An arginine is the most distinctive feature of this site: it sits on a helix of the target, beside an edge of strand rich in tyrosine and phenylalanine, and an antibody can answer it with a negative charge. The target is a DUF4160 domain-containing protein from Bacteria, and the binder is an antibody Fv, a heavy-chain and a light-chain variable domain. Structures and binding outcomes alike are computed, not measured.

Target sequence: MPVLFYYLGLKFFFYSNDHLPIHVHVSSGEAEARFKVHPVIELIENHGLKPREIKYAEAAIEENREVIIERWNEFFPKQRVQ
Starting binder: VH: QVQLVQSGAEVKKPGSSVKVSCKASGGSFSNVAVSWVRQAPGQGLEWMGWIIPAYGKTNYAQKFQGRVIITADESSNTAYMELNSLKSEDTAVYYCAKAQPLGGFNIAIDPFGPFDIWGQGTMVTVSS VL: DIVLTQTPLSLPVSLGDQASISCRSSQSYLKGFGNNYLHWYLQKPGQSPKLLIYKVSNRFSGVPDRFSGSGSGTDFTLKISRVEAEDLGVYFCSQPTEGERWTFGAGTKLELK

Predicted structure:
């Protein structure tokens, strides 16, 4: 499970067996959500993140979108996104 | 640029505790992880744990779990490492080190970043 | 439980020699992704460690171009093309390991013959 970064107490990461479309997992304690990153940022699943935490997660993903895609392509080279 | 200044050398008896401080000057701890690394005389480097001072989040090496407590006071830009139940084998120089974010992540803490700035080290001697 | 094995542990040289130091990880981490965050440090006598190379091959600010890093998978190398007196000391490799933790190699002492 590669951790990408922390932002405002939120943890952003991939699971080792993730598949396209590119997405990132975000956790806060026991709560977890999953966001699509490309072509648009979209909340896919939410298991307990609060509305403000979702807004912070979306802002962080938007600010770091290119780097997230670069890390996805590095970690999943057979599932690259252009 | 940021400098890390550590507290002075200490001589301790077995079974006691030590608390080493690490103060940032010329910058802030707010958006970095701070690690503690020790080096016994004539030996290599041994990572002990880190803290993210902004959140108080800690992570410890398995070897030190239950004996080490890493804390921070963000308002004073100071991190602390407390090692309990000291043994002679704990005689070492203790360093604090700041992680450098590597990716283009904005306002984020990168757990894969190298230690780019180190404190001067604090010698802790444990002798009976 | 990732172990970094450095070879040699001691490397005697003459000034002007080329030097090569190996760091081998005991296992792949995050399918090689984590191993690519291998960093090199130099600790000169009586000093704190200093960052030299980050993420396998990138020289840190102020590091001379006679230092180069390379490698992939679990096998990594630091080379010094022409050793100078200021290069003497102990070289450590480091990488992340499970649980957002860190590990260091045992070190390679670069010293004069």
């Amino acid at each position: 499970m590669p951790v990408l970064f922390y932002y405002l107490g939120l943890k952003f990461f991939f699971y080792s067996n993730d598949h396209l479309p590119i997405h990132v997992h975000v956790s806060s304690g026991e709560a977890e959500a999953r966001f699509k990153v490309h072509p648009v940022i979209e909340l896919i699943e939410n298991h307990g993140l609060k509305p403000r935490e979702i807004k912070y997660a979306e802002a962080a993903i938007e600010e770091n979108r290119e780097v997230i895609i670069e890390r996805w392509n590095e970690f999943f080279p057979k599932q690259r996104v252009q | 640029q940021v400098q890390l200044v550590q507290s002075g050398a200490e001589v301790k008896k077995p079974g006691s505790s030590v608390k080493v401080s690490c103060k940032a000057s010329g910058g802030s701890f707010s958006n970095v992880a701070v690690s503690w690394v020790r080096q016994a005389p004539g030996q290599g480097l041994e990572w002990m744990g880190w803290i993210i001072p902004a959140y108080g989040k800690t992570n410890y090496a398995q070897k030190f779990q239950g004996r080490v407590i890493i804390t921070a006071d963000e308002s004073s830009n100071t991190a602390y490492m407390e090692l309990n139940s000291l043994k002679s084998e704990d005689t070492a120089v203790y360093y604090c080190a700041k992680a450098q974010p590597l990716g283009g992540f904005n306002i984020a803490i990168d757990p894969f970043g190298p230690f780019d700035i180190w404190g001067q080290g604090t010698m802790v001697t444990v002798s009976s | 439980d990732i172990v970094l094995t450095q070879t040699p542990l001691s490397l005697p040289v003459s000034l002007g020699d080329q030097a090569s130091i190996s760091c081998r990880s005991s296992q792949s981490y995050l399918k090689g992704f984590g191993n690519n965050y291998l960093h090199w440090y130099l600790q000169k006598p009586g000093q704190s460690p200093k960052l030299l190379i980050y993420k396998v091959s990138n020289r840190f600010s102020g590091v001379p171009d006679r230092f180069s890093g390379s490698g992939s998978g679990t096998d990594f190398t630091l080379k010094i093309s022409r050793v100078e007196a200021e290069d003497l000391g102990v070289y450590f490799c480091s990488q992340p390991t499970e649980g957002e933790r860190w590990t260091f190699g045992a070190g390679t002492k670069l010293e004069l013959k």

Residues are numbered sequentially along each chain shown. The arginine is R71. In the starting model, heavy-chain D110, in CDR-H3, forms a salt bridge with it, and light-chain Y37, in CDR-L1, hydrogen-bonds to it. The rest of CDR-H3 runs along the target's strand residues L4 to Y7, CDR-H2 covers Y6 to G9, and the light chain reaches the target's first residues and the helix residues E74 and F75. Each candidate below is compared with the working design, which changes only when a candidate is predicted to beat it.

The first candidate is heavy-chain I109M/light-chain E100M. I109, in CDR-H3, shares a backbone-to-backbone hydrogen bond with the target's Y6. E100, in CDR-L3, packs against V3 and forms a salt bridge with K11. Does the candidate bind the target better or worse than the working design?

Result: Worse; binding is predicted to drop, and the starting binder remains the working design. The model offers no reliable placement for either new side chain. A likely factor is that methionine has no charge to pair with K11, but the two mutations are not separated here.

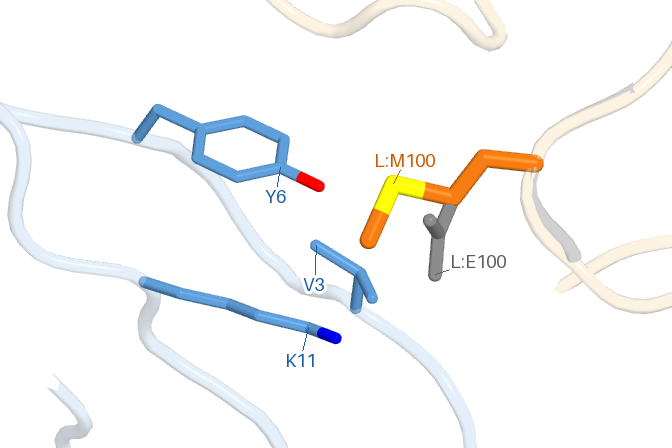
Light-chain E100M laid onto the earlier design's pose, with target residues V3, Y6 and K11; the old side chain is gray, the new one orange and the target's residues blue. Dashes in these pictures mark polar contacts in a single prediction; a bond that most other predictions lack is treated as absent in the text.

Next comes heavy-chain L102W/I107V, both in CDR-H3. L102 only grazes the target's R71, while I107 packs against Y7. Is this pair likely to hurt the interaction with the target?

Result: Yes, it is predicted to hurt it, and the working design stays as it was. The contacts of W102 and V107 cannot be read with confidence. Valine is smaller than isoleucine and may fill the space beside Y7 less well; tryptophan's added bulk could matter too, and nothing here tells the two apart.

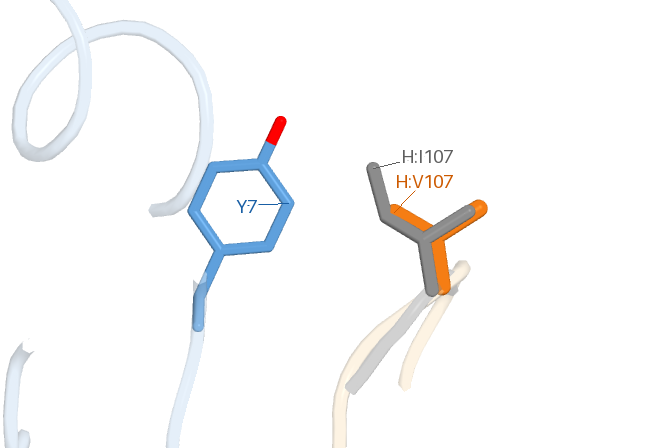
Heavy-chain I107V beside target residue Y7.

Now a single mutation, heavy-chain K57R. K57 is in CDR-H2 and lies against the ring of the target's Y6. Would changing it disrupt binding?

Result: No, binding is predicted to look undisturbed, about the same as before. The working design keeps its lysine. R57 still packs on Y6, which fits the similarity of the two side chains: both are long and positively charged.

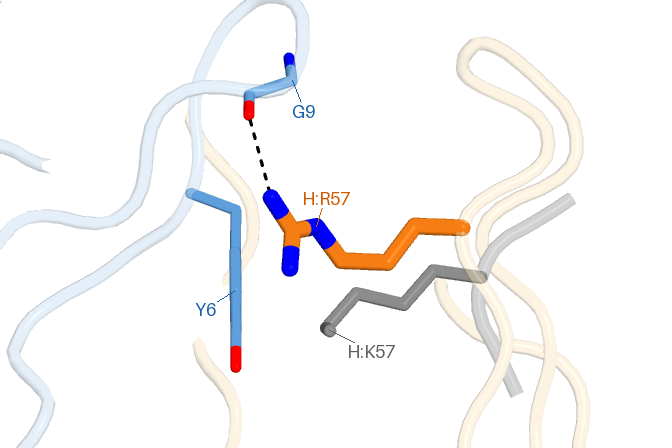
Heavy-chain K57R, with target residues Y6 and G9.

The next candidate, heavy-chain D110S/light-chain Y37R, alters both of the binder's partners for R71: the salt bridge from D110 and the hydrogen bond from Y37. Does it make a weaker binder of the target?

Result: Yes, a weaker binder, by prediction, so neither mutation is kept. The model gives no trustworthy view of S110 or R37. Charge offers a probable reason: the pair removes a negative group near R71 and brings in a positive one, which R71 should repel. How much each mutation contributes is unknown.

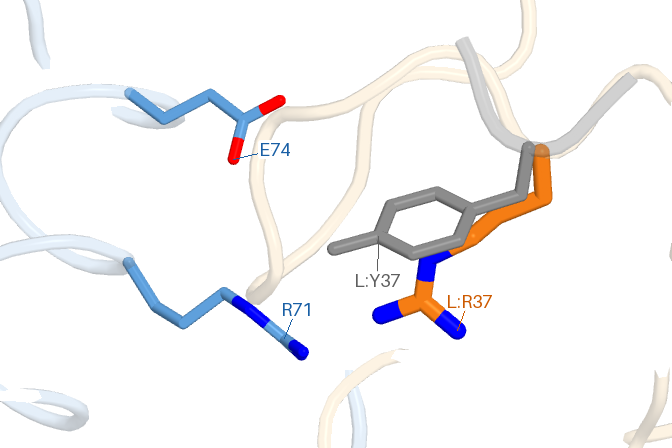
Light-chain Y37R laid onto the earlier design's pose, with target residues R71 and E74.

Consider heavy-chain F105L/light-chain K31N. F105, in CDR-H3, packs broadly across the target's L4, F5, N64, V67 and R71. K31, in CDR-L1, uses its side chain to hydrogen-bond to the backbone of S16. Would the pair strengthen how the binder grips the target?

Result: Yes, it is predicted to strengthen binding, and both mutations pass into the working design. The contacts do not explain why. L105 makes only a light touch on E63, and N31 has no lasting contact with the target. The gain belongs to the pair, and neither member can claim it.

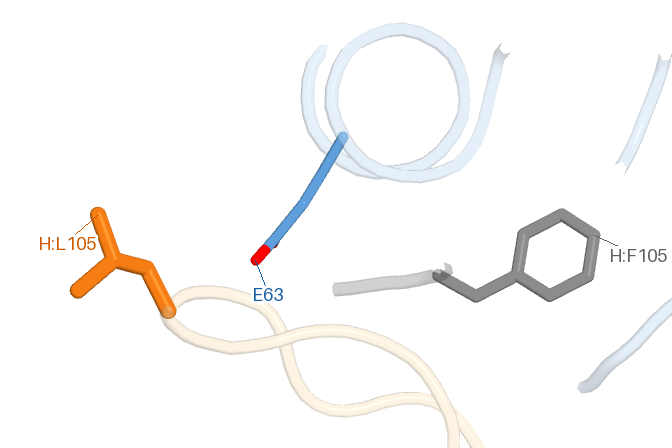
Heavy-chain F105L, with the old binder laid onto the new pose, and target residue E63.

The next candidate is heavy-chain F112Y/F115L, again in CDR-H3. F112 brushes the target's V3 and R71; F115 has no lasting contact with the target. Does the candidate bind better or worse than the working design?

Result: Better; binding is predicted to improve, and both mutations are carried forward. The side chain of Y112 now hydrogen-bonds to the backbone of V3 and packs on V3 and R71. L115 still touches nothing steadily, while the neighboring A108 gains packing on Y7. The hydroxyl that tyrosine adds to phenylalanine's ring plausibly helps, though F115L came along and may share the credit.

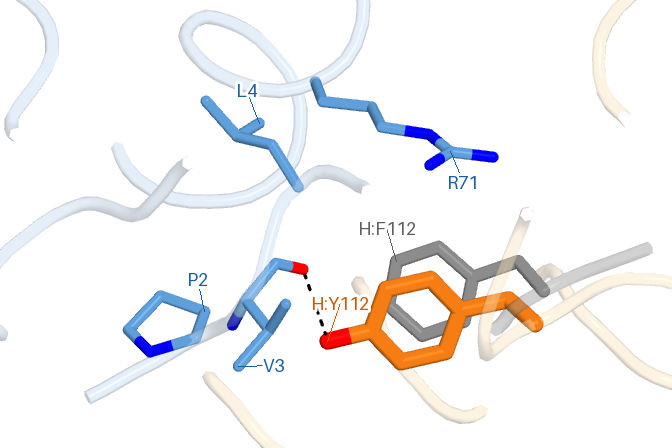
Heavy-chain F112Y, with target residues P2, V3, L4 and R71.

Heavy-chain Y112F/light-chain E100M is next. Y112 holds the V3 backbone by a side-chain hydrogen bond and packs on V3 and R71. E100 now packs on V3 and Y6 and hydrogen-bonds to Y6. Is the candidate likely to hurt the interaction?

Result: Yes, badly: binding is predicted to be far worse, and the working design keeps Y112 and E100. F112 only skims P2, V3 and R71, and M100 retains packing on V3 alone. Light-chain K55 gains a salt bridge with E74, but heavy-chain N106 loses a backbone hydrogen bond to E63 and P111 its packing on F5. Both mutations remove polar groups that were bonded to the target, a reasonable explanation that still leaves their shares unknown.

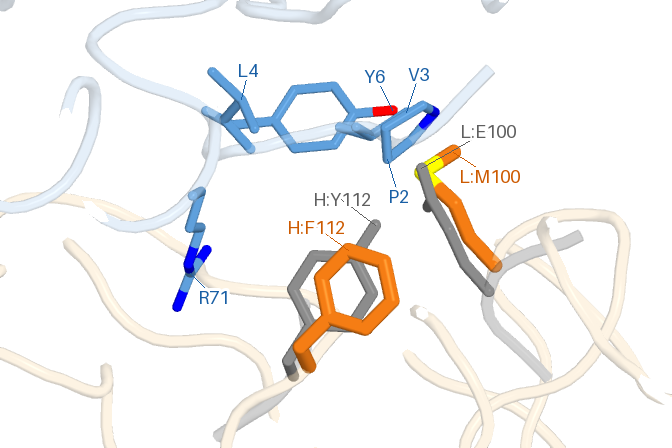
Heavy-chain Y112F and light-chain E100M, with target residues P2, V3, L4, Y6 and R71.

The next candidate is heavy-chain Y55M/light-chain F33K. Y55, in CDR-H2, packs on the target's L8 and G9, and its side chain hydrogen-bonds to their backbone. F33, in CDR-L1, packs on R71 and F75. Would these mutations disrupt binding?

Result: Yes, binding is predicted to be disrupted, and the working design does not change. M55 packs on Y6 and G9, and K33 moves to E74. Elsewhere, N106 loses its hydrogen bonds to E63 and Y112 its packing on V3. Methionine has no hydroxyl with which to replace the bonds Y55 made, which may be part of the cost; the effect of F33K is not isolated.

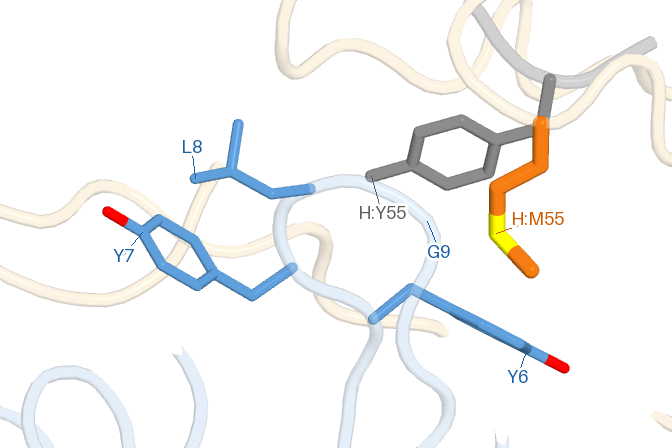
Heavy-chain Y55M, with target residues Y6, Y7, L8 and G9.

Heavy-chain N106V/Y112L changes two polar CDR-H3 residues. The N106 side chain hydrogen-bonds to the target's Y7 and E63 and packs on both, while its backbone also bonds to E63. Y112 hydrogen-bonds to the V3 backbone and packs on V3 and R71. Is the result a weaker binder?

Result: Yes, and by a wide margin, according to the prediction; the working design stands. The pose shifts. V106 packs on E63 and makes a backbone hydrogen bond to N64, but L112 has no steady contact. L105 gains F5 and V67 and I107 gains Y7, while Y55 loses its bond to the G9 backbone and L102 its packing on F5 and V67. Neither valine nor leucine has a side chain able to hydrogen-bond, so the new greasy contacts probably don't repay the lost polar ones.

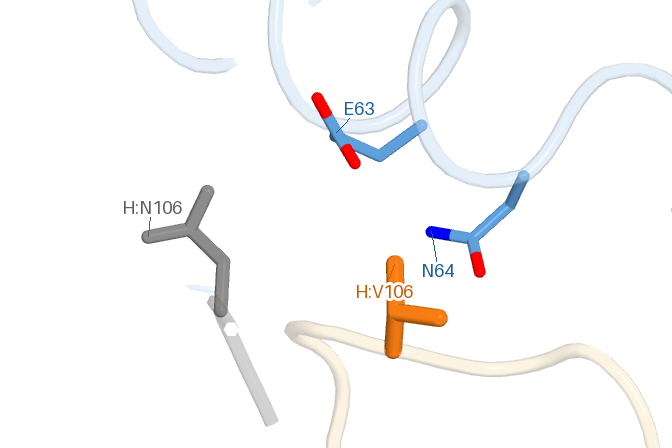
Heavy-chain N106V, with the old binder laid onto the new pose, and target residues E63 and N64.

In heavy-chain Y112L/light-chain Y37L, two tyrosines become leucine. Y112 has the V3 and R71 contacts just described; Y37 hydrogen-bonds to the target's R71 and E74 and packs on R71. Would the candidate strengthen the binder's grip?

Result: No, it is predicted to weaken the grip severely, and both tyrosines stay. The new contacts are too uncertain to describe. Leucine brings neither a ring nor a hydroxyl, so a loss of hydrogen bonding on both chains is a fair inference, without a way to divide the blame.

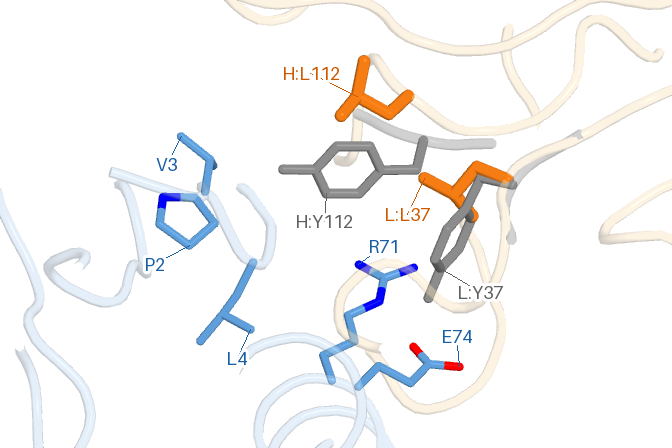
Heavy-chain Y112L and light-chain Y37L laid onto the earlier design's pose, with target residues P2, V3, L4, R71 and E74.

Heavy-chain I109M now appears alone. I109 shares its backbone-to-backbone hydrogen bond with the target's Y6 and also packs on that residue. Does the candidate bind better or worse than the working design?

Result: Better; binding is predicted to improve, and M109 joins the working design. With no partner mutation, the gain is its own. Yet M109 keeps the same contacts with Y6 that isoleucine had. Around it, Y55 gains packing on Y7 and L105 on F5 and N64, while Y55 loses its bond to the G9 backbone and L102 its packing on F5 and V67. This mixed exchange does not clearly account for the improvement.

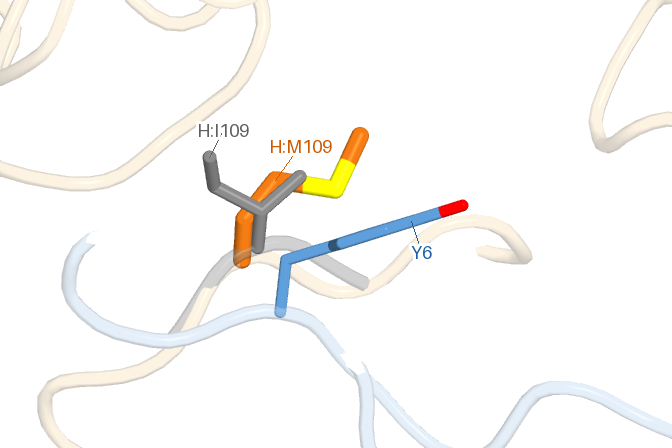
Heavy-chain I109M beside target residue Y6.

The next candidate pairs two CDR-H2 mutations, heavy-chain I52F/T58A. I52 packs on the target's Y6, and T58 makes no steady contact. Is the pair likely to hurt the interaction?

Result: Yes, it is predicted to hurt it, so I52 and T58 remain. The contacts give no reason: F52 still packs on Y6, A58 is as detached as T58 was, and P111 even gains packing on Y6. More aromatic surface near a tyrosine does not guarantee a predicted gain.

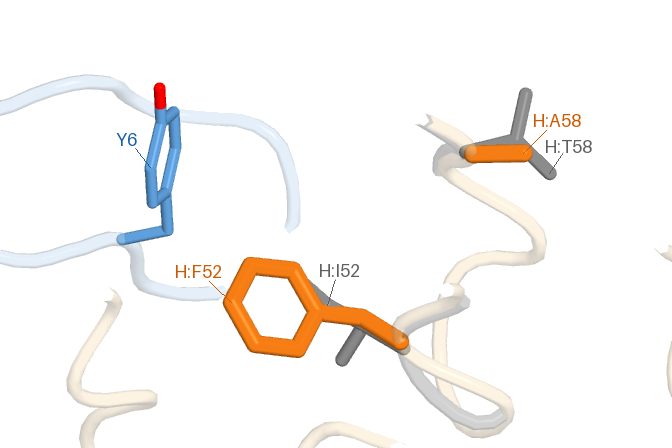
Heavy-chain I52F/T58A, with target residue Y6.

Next is heavy-chain L105V/light-chain L30K. L105 now packs on the target's F5, N64 and V67, and L30, in CDR-L1, packs on M1, P2 and F75. Would the candidate disrupt binding?

Result: Yes, binding is predicted to be heavily disrupted, and both leucines are retained. V105 merely skims E63 and N64, and K30 has only a faint contact with F75. Valine is shorter than leucine, and lysine puts a charge where the target is mostly greasy; either change, or both, could be responsible.

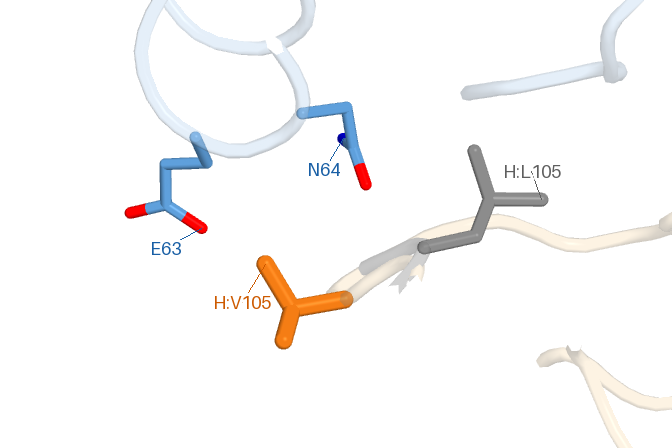
Heavy-chain L105V, with the old binder laid onto the new pose, and target residues E63 and N64.

Heavy-chain Y55R/P111F follows. Y55 packs on the target's Y7, L8 and G9, and P111, in CDR-H3, packs on L4 and F5. Does this pair make a weaker binder?

Result: Yes, a much weaker one, the model predicts, and the working design is unchanged. Where R55 and F111 would settle is unclear. Arginine trades an aromatic ring for a charged chain, and phenylalanine is larger than proline, so both spots may lose their fit.

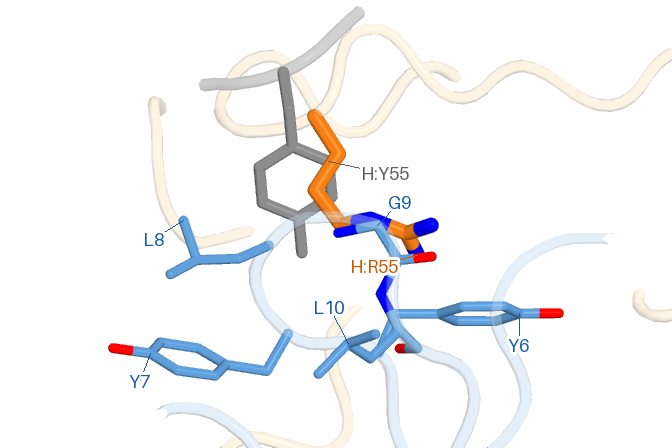
Heavy-chain Y55R laid onto the earlier design's pose, with target residues Y6, Y7, L8, G9 and L10.

Heavy-chain L105G/P111A trims two neighbors in the packing. L105 covers F5, N64 and V67; P111 covers L4 and F5. Would it strengthen how the binder grips the target?

Result: No, the grip is predicted to weaken greatly, and L105 and P111 stay in place. No dependable contacts emerge for the new residues. Glycine has no side chain and alanine a very small one, so lost greasy surface over F5 is a likely cause, shared in unknown proportion.

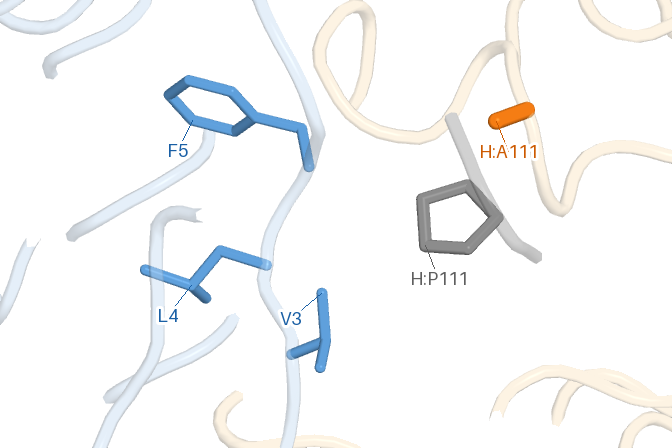
Heavy-chain P111A laid onto the earlier design's pose, with target residues V3, L4 and F5.

The next candidate, heavy-chain D110W/light-chain Y37S, returns to the arginine. D110 forms the salt bridge with R71, and Y37 hydrogen-bonds to R71 and E74. Does it bind better or worse than the working design?

Result: Worse, and by a large step; binding is predicted to drop sharply, and D110 and Y37 are kept. Neither W110 nor S37 can be placed reliably. Tryptophan is large and uncharged, so it cannot supply the salt bridge, while serine lacks tyrosine's ring. The pair leaves open which loss counts for more.

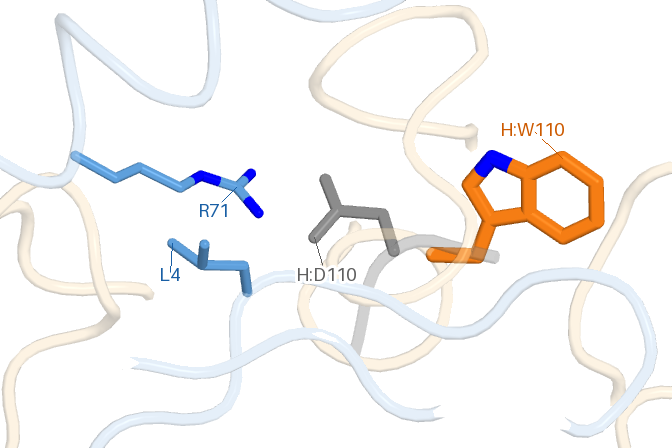
Heavy-chain D110W laid onto the earlier design's pose, with target residues L4 and R71.

In heavy-chain L105I/D110S, L105 packs on the target's F5, N64 and V67, and D110 pairs with R71. Is the candidate likely to hurt the interaction?

Result: Yes, it is predicted to hurt it greatly, and the working design holds. The model cannot settle the new contacts. Serine carries no negative charge for R71, which suits the outcome, but isoleucine's different branching may also disturb the packing.

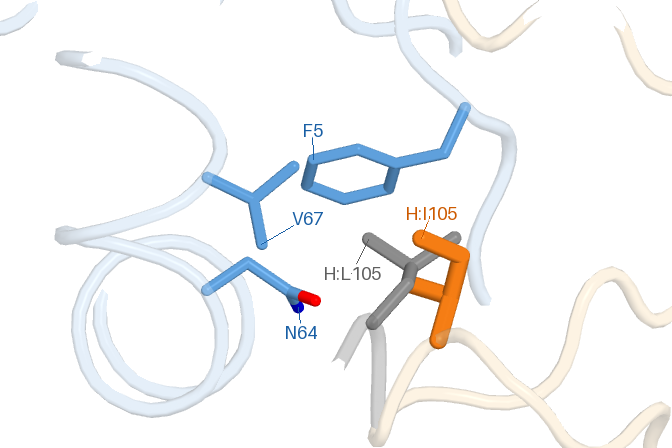
Heavy-chain L105I, with target residues F5, N64 and V67.

The last candidate is heavy-chain M109W/light-chain E100Y. M109 shares a backbone-to-backbone hydrogen bond with the target's Y6 and packs on it; E100 packs on V3 and hydrogen-bonds to Y6. Would these mutations disrupt binding?

Result: Yes, binding is predicted to be severely disrupted, and neither is adopted. The positions of W109 and Y100 remain unresolved. Tryptophan is much bulkier than methionine, and tyrosine lacks glutamate's charge; either may contribute.

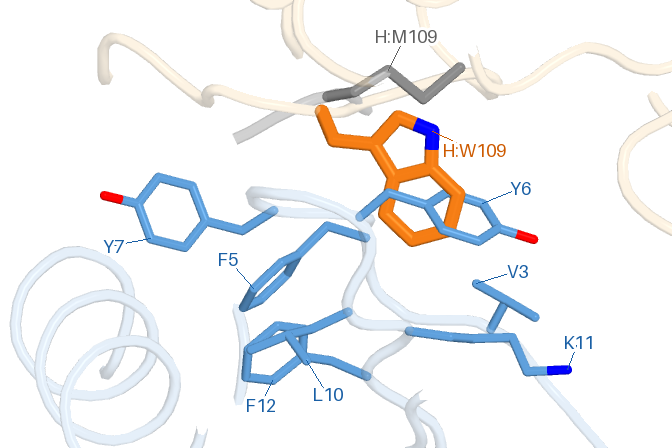
Heavy-chain M109W laid onto the earlier design's pose, with target residues V3, F5, Y6, Y7, L10, K11 and F12.

The best design overall is therefore the one reached with I109M. It carries heavy-chain F105L, I109M, F112Y and F115L with light-chain K31N, and is predicted to bind far better than the starting binder.

Final binder: VH: QVQLVQSGAEVKKPGSSVKVSCKASGGSFSNVAVSWVRQAPGQGLEWMGWIIPAYGKTNYAQKFQGRVIITADESSNTAYMELNSLKSEDTAVYYCAKAQPLGGLNIAMDPYGPLDIWGQGTMVTVSS VL: DIVLTQTPLSLPVSLGDQASISCRSSQSYLNGFGNNYLHWYLQKPGQSPKLLIYKVSNRFSGVPDRFSGSGSGTDFTLKISRVEAEDLGVYFCSQPTEGERWTFGAGTKLELK

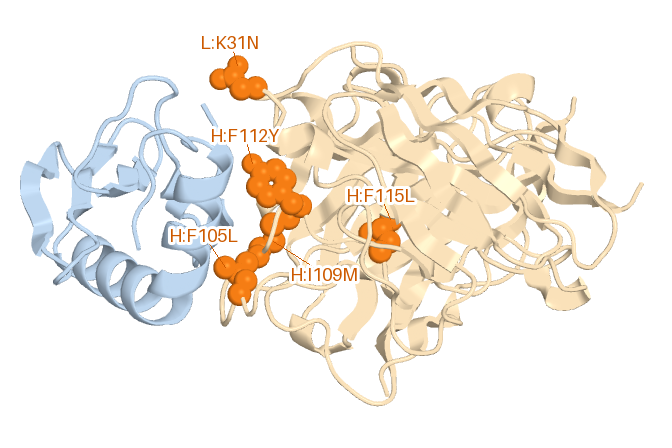
The whole final complex, with the target pale blue, the binder pale orange and the side chains that differ from the start shown as orange spheres.

What does this target want from a binder? The predictions favor a negative charge facing R71: every candidate that replaced heavy-chain D110 fell, though always with a second mutation. They favor tyrosine at light-chain 37, beside R71 and E74, and at heavy-chain 112, where the side chain can reach the V3 backbone. Heavy-chain Y55 and N106 and light-chain E100 also look worth keeping as polar contacts, with the same doubt about paired mutations.

Along the greasy strand, the predictions favor a mid-sized side chain at heavy-chain 105, where leucine outlasted valine, isoleucine and glycine, and proline at 111. Methionine at 109 has the clearest support, since it was tested alone. Position 57 accepts lysine or arginine equally. Light-chain L30 and F33 appear to suit the patch around P2 and F75, where lysine came with losses.

What to avoid, on these predictions, is removing the charge opposite R71, swapping hydrogen-bonding tyrosines for purely greasy residues, shaving down the packing over F5, or assuming that a bigger aromatic ring must help.